User: The target is a glutaredoxin-like protein from Moesziomyces, possibly one domain of it: MATKKGAFLTASIDTMIPSLRLLSAQTGRVFKLTLYTGTDCQLCDVMRNEIATAAQHVPLTLATYNIRDDSLDDVHYWRRKYQYDIPVLHLDGQEIFRHRLKAAELVAKLQHARNEK

The starting binder is a nanobody: QVQLVESGGGSVQAGGSLRLSCAASGTTLSTAVMGWFRQAPGKEREGVAALKGYNGKTYYADSVKGRFTVSLDNAKNTVYLQMNSLKPEDTALYYCAADYNPVRKELDEESYDYWGQGTQVTVSA

Here is the predicted structure of the unmutated complex.
């Protein structure tokens, strides 16, 4: 049984002592990220680690989508779109990074997005 | 901050039509999966219709197939539920939901993180 909440990388969330829902209700935005990834993708593992580091500084959740998993309903759409470009990172459906990312860049990007009107 | 605001609810006699709207702000729906849910008094909330913004696929509960149509207007960043041939059993509070993770069961409320506050639809006999 796969739920959306079961797909989150929760290690970074666990370092934020309050629950994400309580923190979100009290203090501000929790950024919802989706990482398009694939099996046997070393660049994807590197980006995942950088995202985990960024999560120590900015509240976020991460869901992953494995474009090399043929059991996923829409996988052929996303594989056609990203098969030569993984990892690809989205914030709320908008691509913000692909291929490589440093944690500091992600922190700066999310802090800027928090301040936009 | 993703916000979803439903509108278009009201009272109608059986056989009538209503169109619900769900306006999104703080994001675009073209990469989202959107769902319509409903909750009748004393019942659990149930999935009614869903639409994937990125490929246009739609999904419907058996109880509404052929009567309800979900659609997206990208320019207005708004998802619609056109409800035709309404029946008293369609009476419920209707909710719009959205999410950006493409792995999901489209009519399962656990698949959605963003929710509106609901709009009431009442269908009299």

Where does it sit?

Expert: Structures and binding outcomes here are in silico predictions, reflecting a model's assessment of the interface rather than measurements. Numbering is sequential along each chain, not by an antibody scheme.

The binder's CDR2 meets the target's acidic Asp73 and Asp74 and the helical residues Tyr77 and Trp78. CDR1 and CDR3 share the target loop at Asp92 and Gly93, and CDR3 also covers strand residues including Lys32, Tyr36 and Tyr65. Each mutant is made from, and compared with, the best design so far: the template.

User: What does D113N do in CDR3?

Expert: Predicted binding is essentially unchanged, so the template stays. Binder Asp113 forms a salt bridge with target Lys32, whereas Asn simply rests against it. The charge pair appears dispensable.

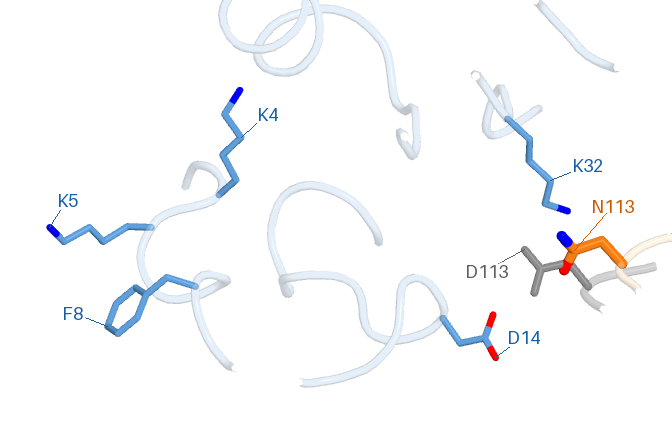
D113N near target Lys4, Lys5 and Lys32, with the old side chain gray, the new one orange and target residues blue. The close-ups each come from a single predicted structure, whose polar contacts are dashed; some don't hold up in repeat predictions, and the text doesn't count them.

User: And Y54V in CDR2?

Expert: It scores about level with the template and is not kept. Binder Tyr54 hydrogen-bonds to target Asp74 and lies against Asp74, Tyr77 and Trp78. Val loses the bond but retains the packing, while the pose shifts and trades other hydrogen bonds. A smaller hydrophobic group seems sufficient.

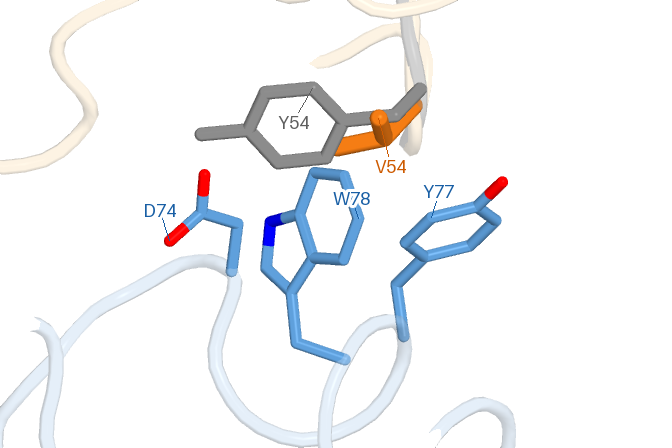
Y54V with target Asp74, Tyr77 and Trp78, the old binder laid onto the new pose.

User: What about Y100L in CDR3?

Expert: The predicted effect is strongly negative. Binder Tyr100 lies against target Asp92 and Gly93, and with Leu the binder has no reliable placement. A flat ring may fit over the backbone exposed at glycine better than a branched chain does.

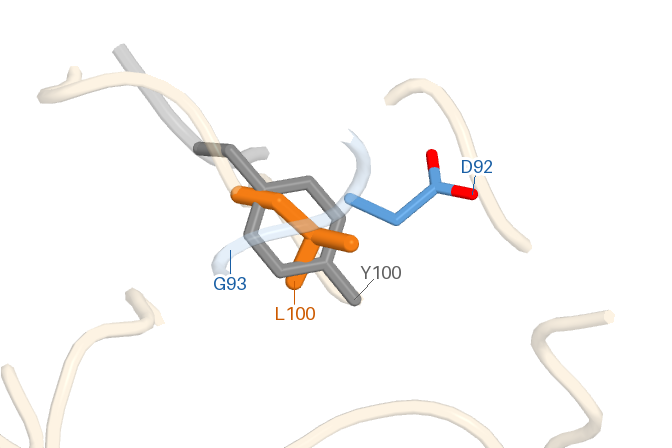
Y100L beside target Asp92 and Gly93.

User: How does Y54F fare?

Expert: Predicted binding is about the same, and Tyr stays. Lacking the hydroxyl, Phe gives up the hydrogen bond to target Asp74 but still contacts Asp74, Tyr77 and Trp78. This suggests the bond contributes little.

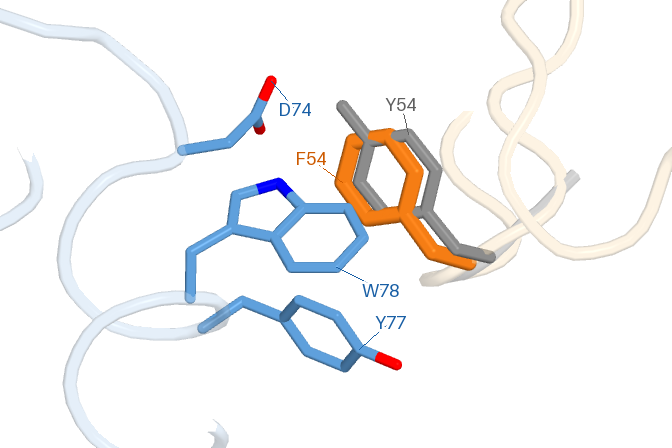
Y54F beside target Asp74, Tyr77 and Trp78.

User: And K52Y in CDR2?

Expert: This mutant scores far below the template. Binder Lys52 forms salt bridges with target Asp73 and Asp74, while Tyr yields no dependable pose. Losing the positive charge beside this acidic patch is a plausible cause, though the ring's bulk could also matter.

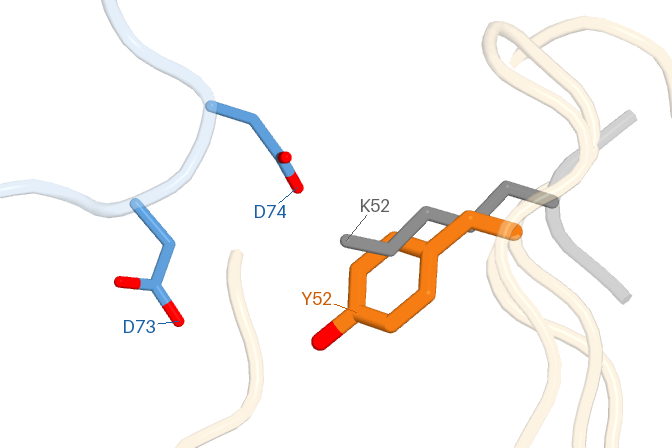
K52Y beside target Asp73 and Asp74.

User: What happens with Y100G and E110D together?

Expert: Predicted binding is greatly reduced, and the binder's position becomes uncertain. Gly removes the ring that covers target Asp92 and Gly93, whereas binder Glu110, also in CDR3, has no stable contact to lose. The missing ring is the likelier cause, but the pair does not separate the two substitutions.

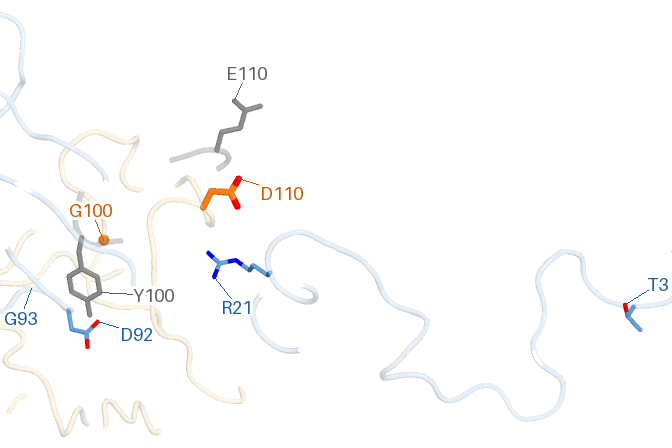
Y100G and E110D with target Thr3, Arg21, Asp92 and Gly93.

User: What does Y54H do?

Expert: Its predicted effect is negative. Like Tyr, His hydrogen-bonds to target Asp74 and touches Tyr77 and Trp78, although the pose shifts and binder Thr31 meets target Trp78. The contacts alone do not explain the drop; perhaps the more polar ring suits this aromatic patch less well.

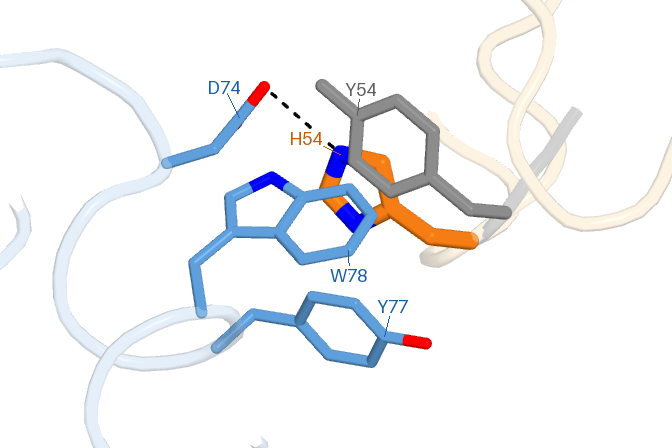
Y54H beside target Asp74, Tyr77 and Trp78.

User: And D108R in CDR3?

Expert: Predicted binding is improved, and this mutant becomes the template. Neither Asp nor Arg contacts the target consistently. Elsewhere, the backbone of binder Tyr100 gains a hydrogen bond to target Thr34, binder Tyr114 settles against target Asp92, and binder Asp113 loses its salt bridge. The charge reversal may act indirectly, through loop shape or overall electrostatics.

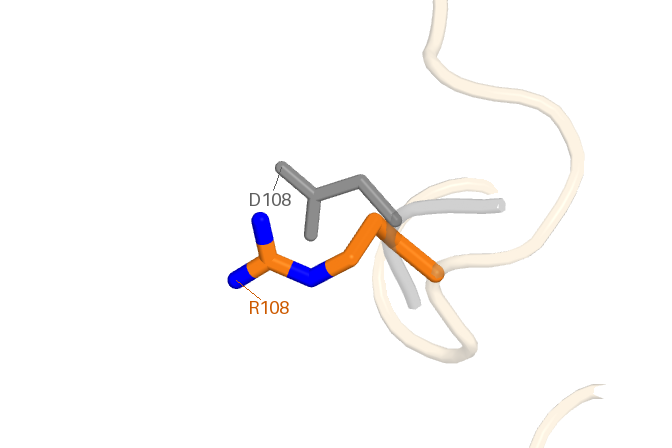
D108R, with no target residue close enough to be drawn.

User: How about Y54S?

Expert: It scores below the new template. Ser preserves the hydrogen bond to target Asp74 but packs only against Tyr77, letting go of Trp78. The pose moves, and among other rearrangements binder Lys57 loses its salt bridge to target Asp74. Since Val and Phe are tolerated while His and Ser are not, hydrophobic packing seems to be what counts here.

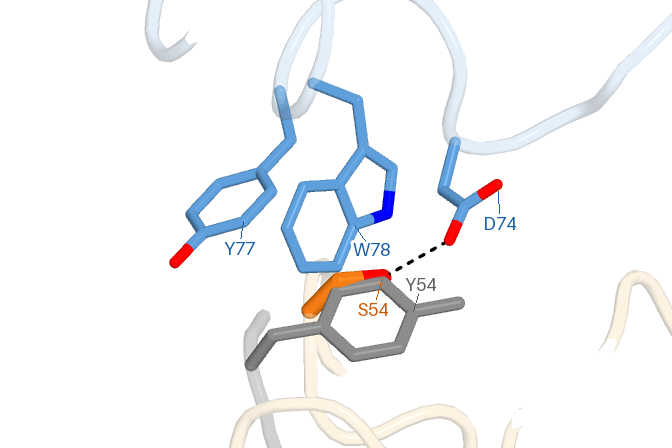
Y54S beside target Asp74, Tyr77 and Trp78.

User: What about T27Y in CDR1?

Expert: Predicted binding is reduced. Binder Thr27 hydrogen-bonds to the backbone of target Asp92, whereas Tyr finds no lasting partner. The binder shifts, forming some new contacts but losing others, including the bond from its Thr31 to target Gly93. A short polar side chain probably fits this loop edge better.

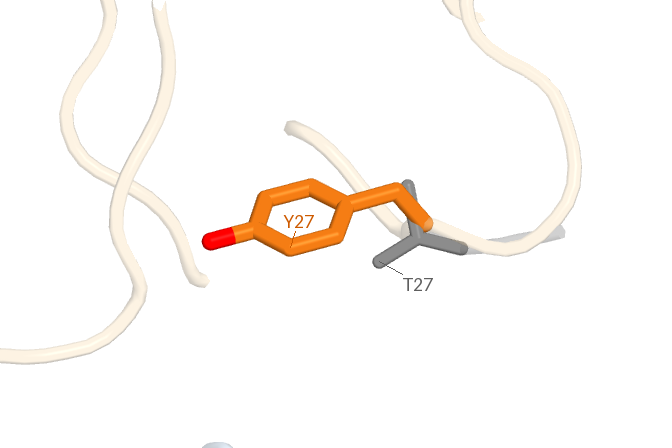
T27Y, the old binder laid onto the new pose, with no target residue close enough to be drawn.

User: And Y100P?

Expert: The mutant scores far below the template, with no trustworthy pose. Binder Tyr100 offers both a ring against target Asp92 and Gly93 and a backbone hydrogen bond to target Thr34. Pro has no aromatic ring or amide hydrogen and restricts the backbone, so it could disrupt both.

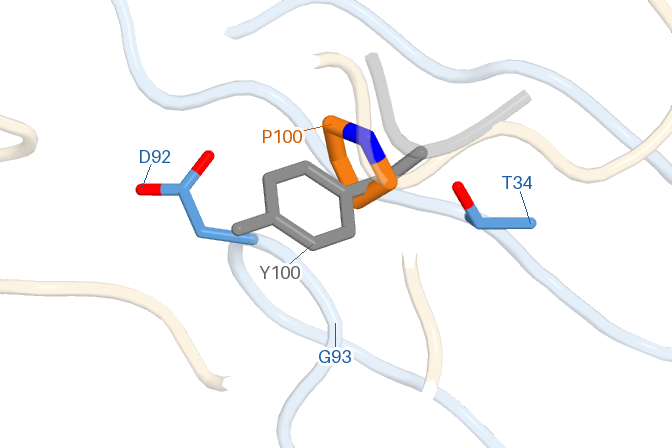
Y100P with target Thr34, Asp92 and Gly93, the mutant laid onto the earlier design's pose.

User: What does Y114V do in CDR3?

Expert: The predicted effect is negative. Binder Tyr114 leans on target Lys32 and Asp92 and hydrogen-bonds to the latter. Val, presumably too short, holds none of these contacts. The pose also shifts, and binder Tyr100 loses its bond to target Thr34.

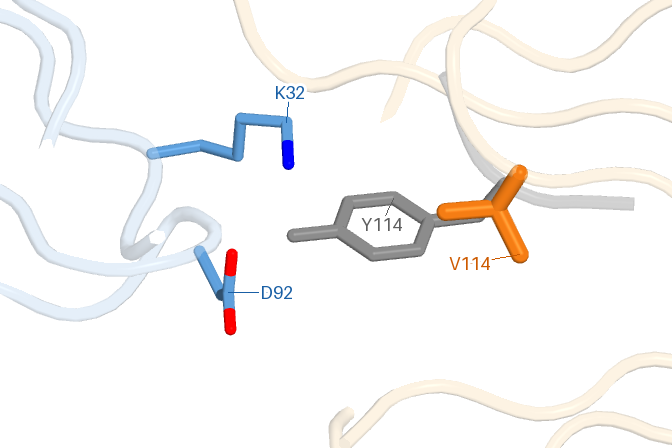
Y114V beside target Lys32 and Asp92.

User: How does Y100F fare?

Expert: It scores above the template and is carried forward alongside D108R. Phe still covers target Asp92 and Gly93, although the backbone bond to Thr34 is absent. No new contact explains the gain; possibly the ring sits more comfortably without a hydroxyl to desolvate.

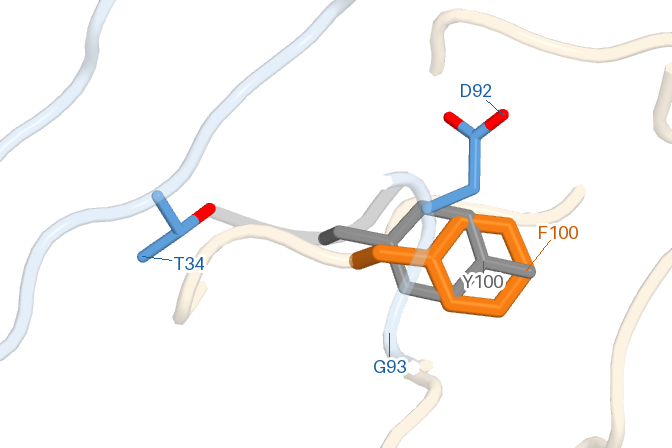
Y100F beside target Thr34, Asp92 and Gly93.

User: And T31N in CDR1 together with V103E in CDR3?

Expert: The predicted effect is positive, and both enter the template. Binder Asn31 does what Thr does, touching target Trp78 and Gly93 and hydrogen-bonding to the Gly93 backbone. Binder Val103 has no regular contact, but the longer Glu reaches target Tyr65 and Leu72.

The backbone bond from binder Phe100 to target Thr34 also forms. Target Asp73 loses its salt bridge with binder Lys52, but also its unfavorable closeness to binder Glu106. The added packing may help, though neither substitution can be credited alone.

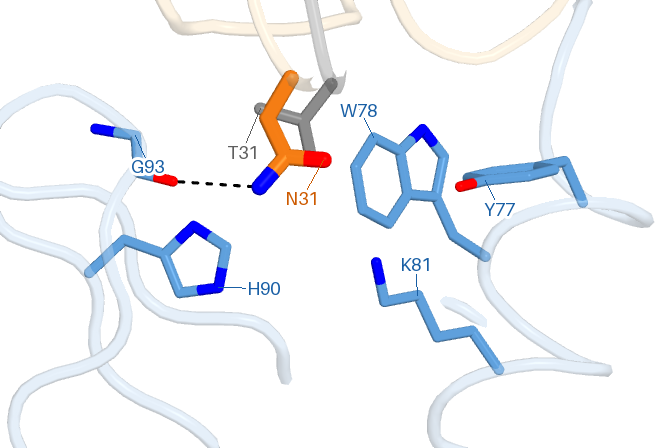
T31N with target Tyr77, Trp78, Lys81, His90 and Gly93.

User: What about F100R?

Expert: Predicted binding is sharply reduced. Binder Phe100 rests on target Asp92 and Gly93, and with Arg no convincing pose emerges, despite the nearby negative charge. Taken together, the mutants at this position suggest a need for an uncharged aromatic ring.

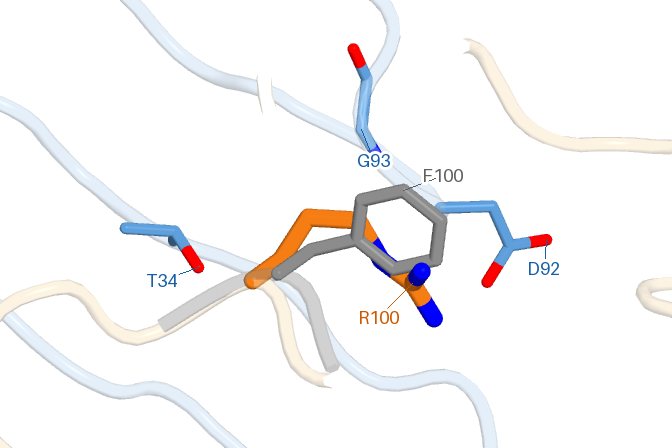
F100R beside target Thr34, Asp92 and Gly93.

User: And E103Y?

Expert: It scores far below the template. Tyr touches target Tyr65 and Leu72 just as Glu does, so the contacts do not account for the loss. Glu's charge may suit the nearby target Lys4 and Lys5, or the ring may be too bulky.

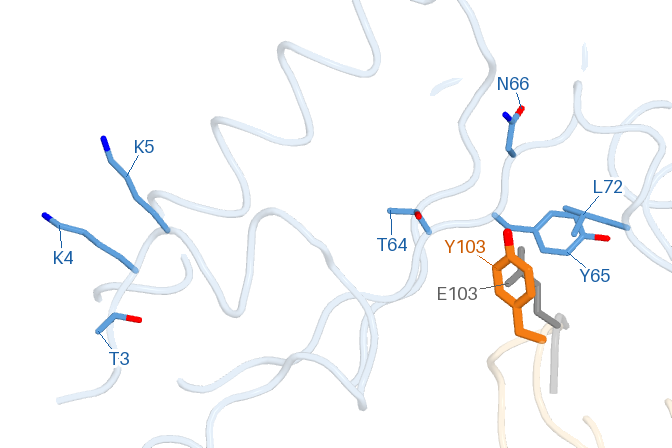
E103Y with target residues including Lys4, Lys5, Tyr65 and Leu72.

User: Which design comes out best?

Expert: The one carrying T31N, Y100F, V103E and D108R. Its predicted binding is greatly improved over the start, and its interface is modelled with confidence.

Its sequence is: QVQLVESGGGSVQAGGSLRLSCAASGTTLSNAVMGWFRQAPGKEREGVAALKGYNGKTYYADSVKGRFTVSLDNAKNTVYLQMNSLKPEDTALYYCAADFNPERKELREESYDYWGQGTQVTVSA

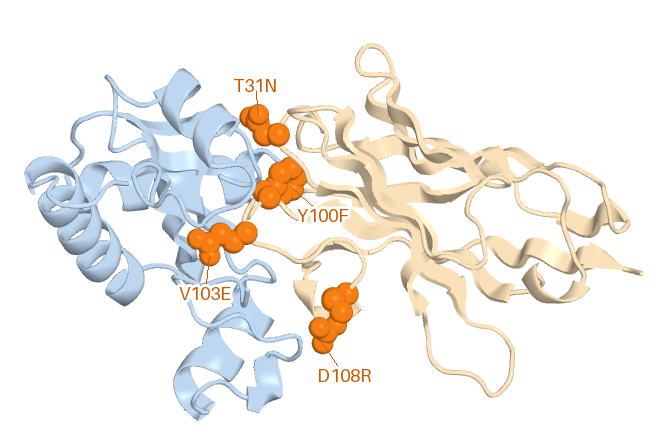
The whole final complex, target pale blue and binder pale orange, with side chains that differ from the start as orange spheres.

User: What does this target want from a binder?

Expert: Around the target's Asp92 and Gly93, the predictions favor an aromatic ring at binder position 100, preferably Phe. Binder Tyr114 supports it, with small polar residues at 27 and 31 bonding to the target backbone.

At target Asp74, Tyr77 and Trp78, they favor binder Lys52 for the acid and a hydrophobic surface at 54, whether Tyr, Phe or Val. Binder Pro102, never varied, sits among target Tyr36, Tyr65 and Trp78. The binder's Glu103, introduced with Asn31, is also favored, as is Arg108 outside the direct contacts.

The largest predicted penalties come from nonaromatic residues at binder position 100 and Tyr at 52 or 103. His or Ser at 54, Tyr at 27 and Val at 114 are also disfavored.